Biochemist: The target is a DUF5678 domain-containing protein from Bacteria candidate phyla: MAVEKRFFEDMEWAEQHHDELLRKYGIRWIAIYNKQVVADGPSISKVEEKARAKTGKKHIPVYFLESGSNIYAG

The starting antibody Fv, numbered sequentially along each chain, is: VH: EVQLVQSGAEVKKPGESLKISCQAFGYTFTYDAFEWIRQMPGQGLEWIGLIVPELSFINYNENFKGQATLSADKSSSTAYLQWSSLKASDTAMYFCARGNLIGGPLGALYYWGQGTMVTVSS VL: DVVMTQTPLSLPVTPGEPASISCTSGQSLVNSNGRRSLHWYLQKPGQSPKLLIYKVSNRFSGVPDRFSGSGSGTDFTLKISRVEAEDVGVYFCSQFRGARATFGQGTKLEIK

Here is the predicted structure of the unmutated complex.
Amino acid sequence: MAVEKRFFEDMEWAEQHHDELLRKYGIRWIAIYNKQVVADGPSISKVEEKARAKTGKKHIPVYFLESGSNIYAG
Amino acid sequence: EVQLVQSGAEVKKPGESLKISCQAFGYTFTYDAFEWIRQMPGQGLEWIGLIVPELSFINYNENFKGQATLSADKSSSTAYLQWSSLKASDTAMYFCARGNLIGGPLGALYYWGQGTMVTVSS
Amino acid sequence: DVVMTQTPLSLPVTPGEPASISCTSGQSLVNSNGRRSLHWYLQKPGQSPKLLIYKVSNRFSGVPDRFSGSGSGTDFTLKISRVEAEDVGVYFCSQFRGARATFGQGTKLEIK
């Protein structure tokens, strides 16, 4: 499977599992590789660096776990 | 904020080729896609394909494979749509659009170009 | 490809009345509790399309709260609680899956 195909599949996986991931990690950036979270944190660039270091891959999708309508921070 | 500026309107004869451009201005993310959509007069929207320049990734609507060719120049933030051997039925408004692959909803097109009208007639 | 079917194709509305537009996909857009890549656009006369609703129910910046989206599985709805003259145009739903997009046919909303 080409790296580019995995990139989109991992982003779709994150989108499909958004609520589960939000409960597990909280509001933050996550990096996804082979449908697994491989790094997380508040800074997109640091999450990218950690993910590249851990996987050895140049192109790792990152996804922001936004709260949606969670404006009230309940 | 992103602005998409497309090349100007074109009048073509059947059998000629087309190359139109879409240049992005403003802040973009590394993995953002350029997407191309056409609209024949009085008709709906037809997705042509997308290109993610950083990934060298291109995906086409199957109906337009062999006719449409997407390319991009990362240094100028410009995407190109080429269309070979135009027919009168290719007369349409051609739009480019962009959405975020990072941090945004997949496939949501936040920014649209002004459109390039292409008229194919004898 | 995922086929997106809109109904109605033409929607004449009296100002101040509600309007409802249906979008049905040939395949489920989500098989879990995650977010859906189902979006709505408005193309006003003579303009480029503009994003209206993303991920089923989220209004894009600047979109009035009289617009709302809902749905699940294969069936999705855009509602306008009270139609105003500025709402005239063609409404399109779209989906994104497998790095491919498809649009519904469009619903032309007109003031009668």

Structural biologist: All structures and binding outcomes here are computational estimates, not measurements.

Biochemist: With H: and L: marking the antibody's heavy and light chains, and target residues unprefixed, does L:G34A raise, lower or preserve binding?

Structural biologist: It lowers predicted binding, so the starting design remains the parent. L:Gly34, in CDR-L1, makes a backbone-to-backbone hydrogen bond with Gln16. The alanine variant cannot be placed reliably; perhaps this loop needs glycine's conformational freedom.

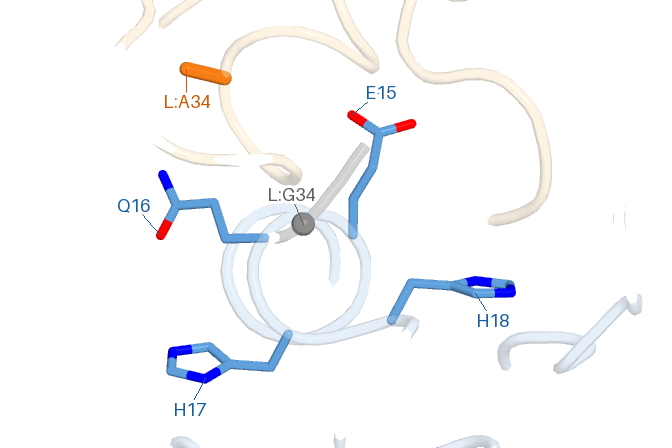
L:G34A overlaid on the parent's pose near Glu15, Gln16 and His18, with old side chains gray, new ones orange and target residues blue. These views use one predicted model apiece and draw its polar contacts as dashes; the text follows the consensus of the predictions, so the two can differ.

Biochemist: Does H:F57K with L:N33R sacrifice binding strength?

Structural biologist: Yes, predicted strength drops. H:Phe57, in CDR-H2, rests against Glu4 and Phe8, while L:Asn33 only grazes Gln16 and Asp19. Losing the aromatic ring may hurt, but the variant's pose is uncertain and neither substitution is isolated.

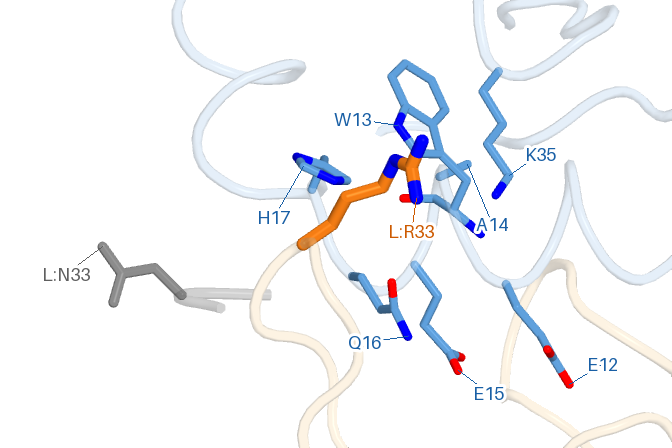
L:N33R overlaid on the parent's pose near Glu12, Glu15 and Gln16.

Biochemist: Does a variant pairing H:F57K with L:G34R hold the target more tightly?

Structural biologist: Seemingly not; its predicted grip loosens. No dependable pose emerges. It replaces both the ring against Phe8 and the glycine bonded to Gln16, so either substitution could be responsible.

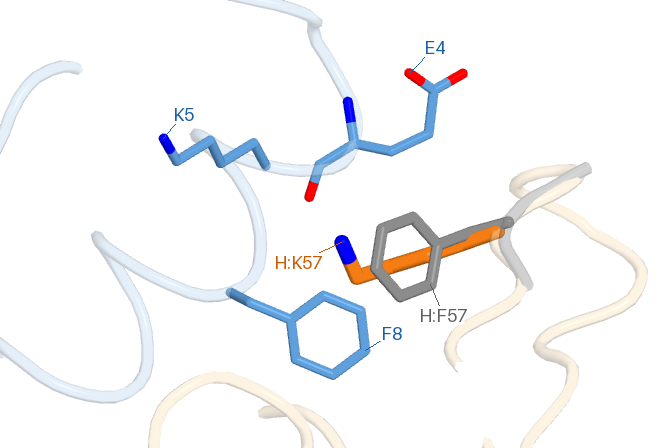
H:F57K overlaid on the parent's pose beside Glu4, Lys5 and Phe8.

Biochemist: What does H:L50W do to binding?

Structural biologist: It lowers it, by prediction. H:Leu50, in CDR-H2, just brushes Phe8. Tryptophan may be too bulky there, though the model cannot settle on a binding arrangement.

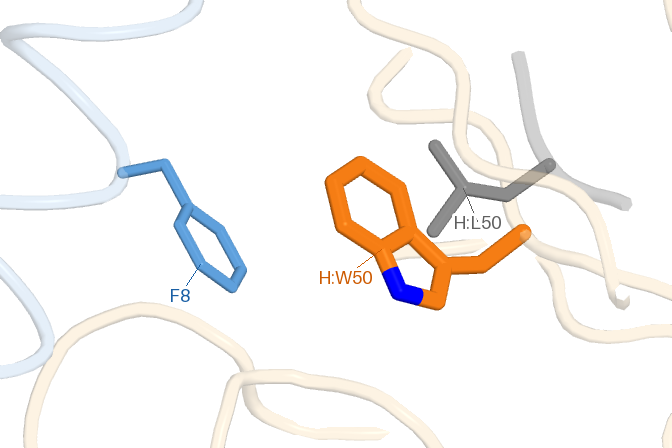
H:L50W beside Phe8.

Biochemist: Does H:G99Q cost binding strength?

Structural biologist: No, predicted strength improves greatly, and this becomes the parent. Neither glycine nor glutamine at this CDR-H3 position keeps steady contact with the target. Elsewhere, H:Gly103 gains a backbone hydrogen bond with the backbone of Val62, in a target strand, while H:Ile102 loses its packing with Trp29 and L:Lys55 with Glu15. I infer that glutamine helps indirectly, by shaping the loop.

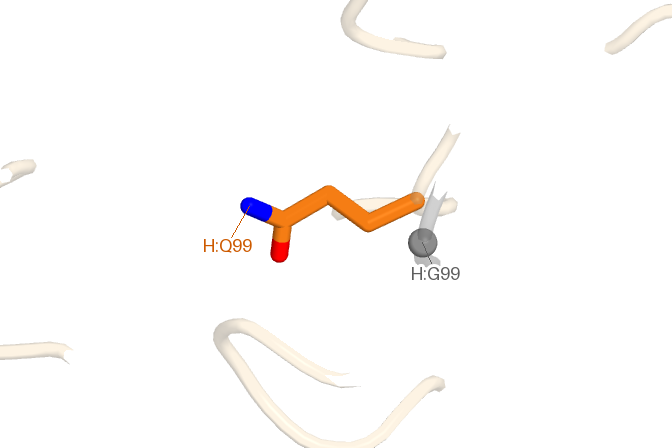
H:G99Q, with no target residue near enough to draw.

Biochemist: Does the L:N58G variant hold on more tightly?

Structural biologist: Seemingly not; its modelled grip stays similar, and the parent stays. L:Asn58, in CDR-L2, skims the target loop at Gly68 and Ser69. Glycine gives up that marginal contact, apparently at little cost.

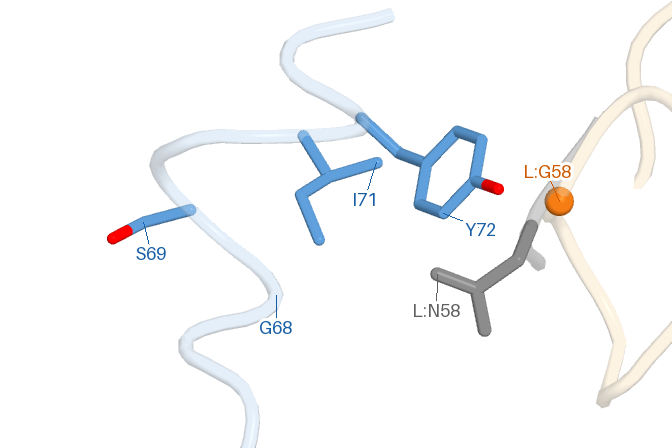
L:N58G near Gly68, Ser69 and Tyr72.

Biochemist: Is binding raised, lowered or preserved by H:L106V?

Structural biologist: Sharply lowered, in the prediction. H:Leu106, in CDR-H3, lies against Met11, Glu12 and Glu15 on a target helix, and its backbone hydrogen-bonds to Glu15. Valine keeps only Met11, probably because it is shorter, and H:Glu54 loses His59. New packing of H:Pro105 and H:Tyr110 against Tyr72 and a salt bridge from L:Arg35 to Glu66 do not compensate.

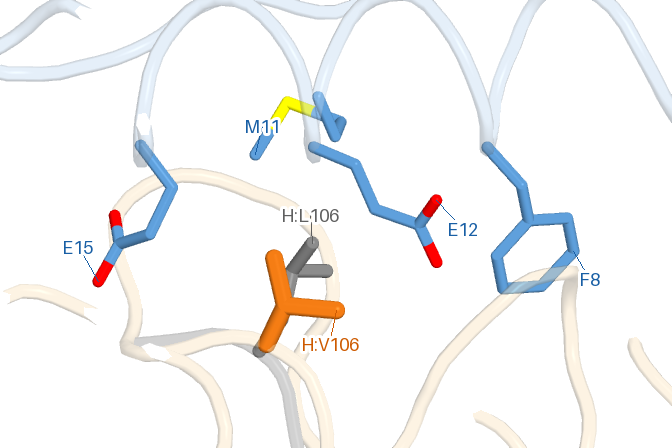
H:L106V with Phe8, Met11, Glu12 and Glu15.

Biochemist: Does H:L55Y sacrifice strength?

Structural biologist: Yes, the predicted loss is large. H:Leu55, in CDR-H2, nestles against Glu4, Phe7 and His59. A larger, more rigid tyrosine may not fit among them, but without a trustworthy pose that remains a guess.

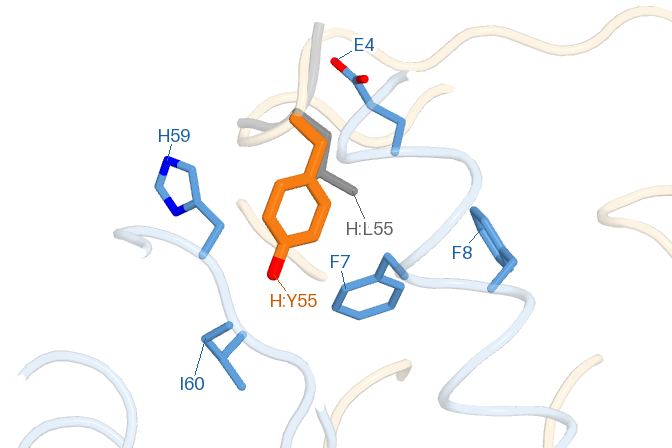
H:L55Y among Glu4, Phe7 and His59.

Biochemist: Does H:S56G with L:S32T tighten the hold?

Structural biologist: Seemingly not; the computed hold is about the same, so neither is kept. Neither position, in CDR-H2 and CDR-L1 respectively, touches the target consistently before or after, which fits the neutral result.

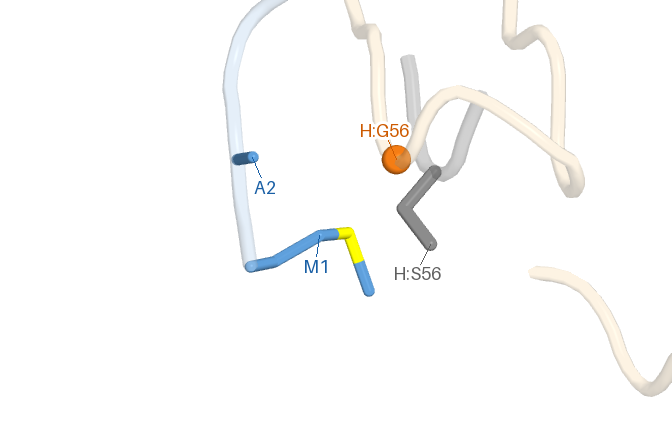
H:S56G near Met1 and Ala2.

Biochemist: How does H:T30K with H:A108L affect binding?

Structural biologist: It raises predicted binding, and both join H:G99Q in the parent. H:Thr30, in CDR-H1, has no lasting target contact, and lysine brings a positive charge near Arg52, which should be unfavorable. The CDR-H3 position makes no steady contact as either H:Ala108 or H:Leu108. However, H:Ile102 regains Trp29, and H:Gly103 adds a backbone-to-backbone hydrogen bond with Phe64. CDR-H3 may sit better against the target's strands, but I cannot credit either substitution alone.

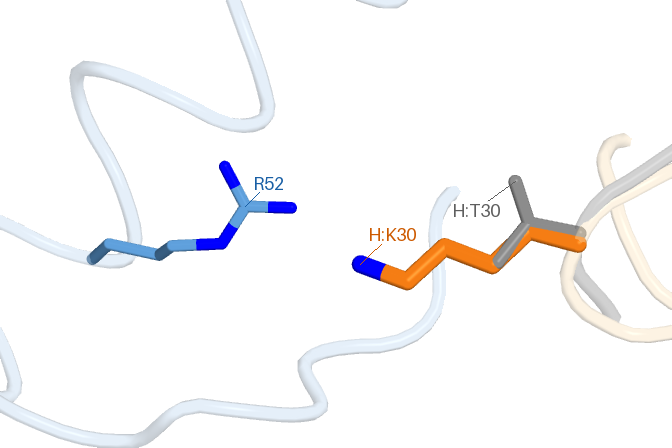
H:T30K beside Arg52.

Biochemist: Is strength sacrificed by H:Y31S with H:F57I?

Structural biologist: Yes, predicted strength falls steeply. H:Tyr31, in CDR-H1, presses against Phe7 and His59 and hydrogen-bonds to the histidine; little serine keeps none of this. H:Ile57 still meets Glu4 and Phe8, as phenylalanine does. Elsewhere H:Ile102 loses Ile44, while L:Arg35 gains a hydrogen bond to His18. Losing tyrosine is the likelier cause, although the substitutions are not separated.

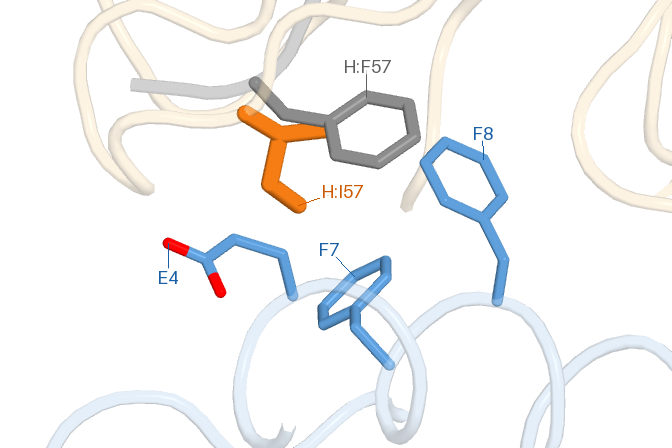
H:F57I against Glu4, Phe7 and Phe8.

Biochemist: Does the variant with H:L101F and L:S32L grip more tightly?

Structural biologist: Seemingly not; its predicted grip loosens greatly. H:Leu101, in CDR-H3, contacts Phe7 and Phe8, and phenylalanine adds Met11. In this parent L:Ser32 touches Gln16 and hydrogen-bonds to its backbone, whereas leucine loses contact. H:Gly103 also loses its bonds to Val62 and Phe64, and L:Ser37 its bond to Glu15. Those losses seem to outweigh the extra packing and a new salt bridge from H:Lys30 to Glu48, whichever substitution causes them.

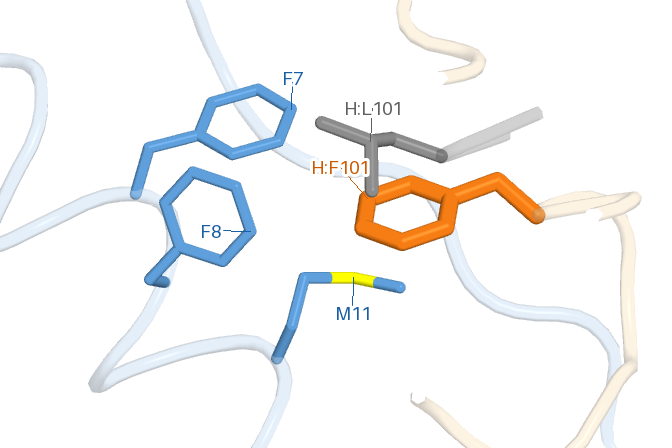
H:L101F with Phe7, Phe8 and Met11.

Biochemist: On the current parent, does H:L106V raise, lower or preserve binding?

Structural biologist: It lowers predicted binding, though less severely than before. Valine now retains Met11, Glu15 and the backbone hydrogen bond, but still misses Glu12. Both results suggest that leucine's reach matters along this helix.

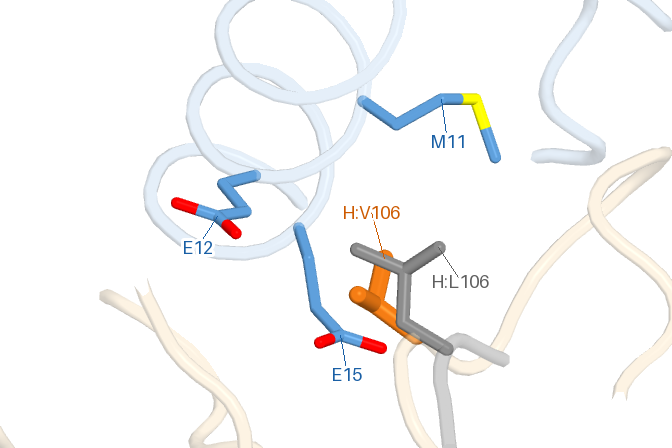
H:L106V beside Met11, Glu12 and Glu15.

Biochemist: Does L:S37P with L:R97N give up any strength?

Structural biologist: No, predicted strength is roughly preserved, and the parent is unchanged. In CDR-L1, proline trades the hydrogen bond from L:Ser37 to Glu15 for packing against the same residue. In CDR-L3, L:Arg97 and its asparagine replacement both merely graze Glu12 and Gln16. That serine's bond therefore looks replaceable, at least in this pairing.

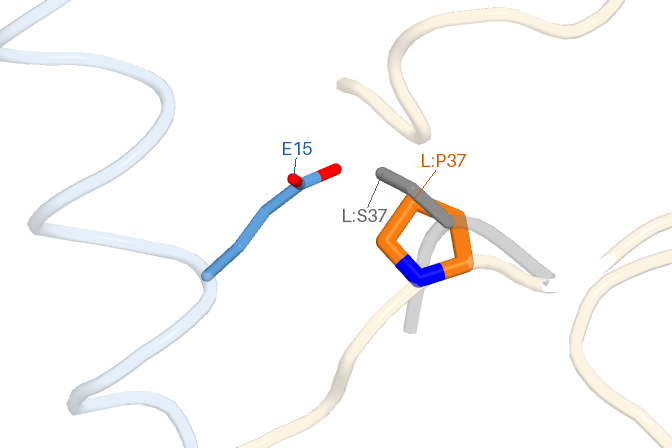
L:S37P beside Glu15.

Biochemist: Does the L:R35K variant hold on more tightly?

Structural biologist: Seemingly not; its modelled grip stays similar, so it is not adopted. L:Arg35, in CDR-L1, now only brushes Gly68, Ser69 and Asn70, and lysine makes no persistent contact. Neighboring L:Arg36 picks up packing against His18 and a salt bridge with Glu66, with no clear net gain.

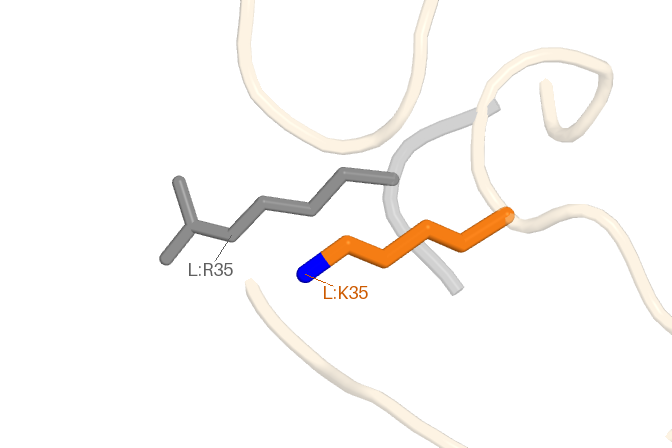
L:R35K, with the parent overlaid on the variant's pose and no target residue near enough to draw.

Biochemist: Which design is best overall?

Structural biologist: The one carrying H:G99Q, H:T30K and H:A108L. It has a confidently modelled interface and is predicted to bind far better than the start: VH: EVQLVQSGAEVKKPGESLKISCQAFGYTFKYDAFEWIRQMPGQGLEWIGLIVPELSFINYNENFKGQATLSADKSSSTAYLQWSSLKASDTAMYFCARQNLIGGPLGLLYYWGQGTMVTVSS VL: DVVMTQTPLSLPVTPGEPASISCTSGQSLVNSNGRRSLHWYLQKPGQSPKLLIYKVSNRFSGVPDRFSGSGSGTDFTLKISRVEAEDVGVYFCSQFRGARATFGQGTKLEIK

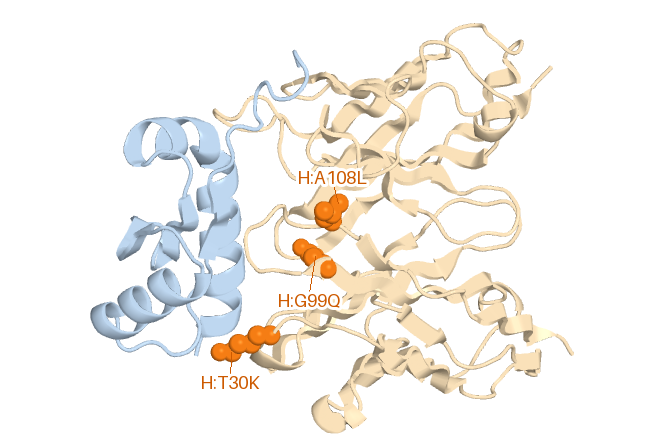
The final complex, with the target pale blue, the binder pale orange and the side chains changed by H:T30K, H:G99Q and H:A108L as orange spheres.

Biochemist: What does this target want from a binder?

Structural biologist: The predictions favor well-fitted hydrophobic side chains around Phe7, Phe8 and His59: an aromatic hydrogen-bonding residue at H:Tyr31, a nonpolar one at H:Phe57, and aliphatic ones at H:Leu55 and H:Leu101. H:Leu106 supplies the reach to span Met11, Glu12 and Glu15. Against the strands, H:Ile102 covers Trp29, and the H:Gly103 backbone pairs with Val62 and Phe64, apparently helped indirectly by H:Gln99. The light chain adds polar contacts to Glu12, Glu15, Gln16 and Glu66.

The predictions disfavor bulky aromatics in place of H:Leu50 or H:Leu55, shortening H:Leu106, and replacing L:Gly34 in the starting loop. Variants that remove H:Tyr31, put lysine in place of H:Phe57 or enlarge H:Leu101 also fare worse, though always alongside another substitution. What the models reward is keeping the helix packing intact while seating the CDR-H3 backbone against the target's strand.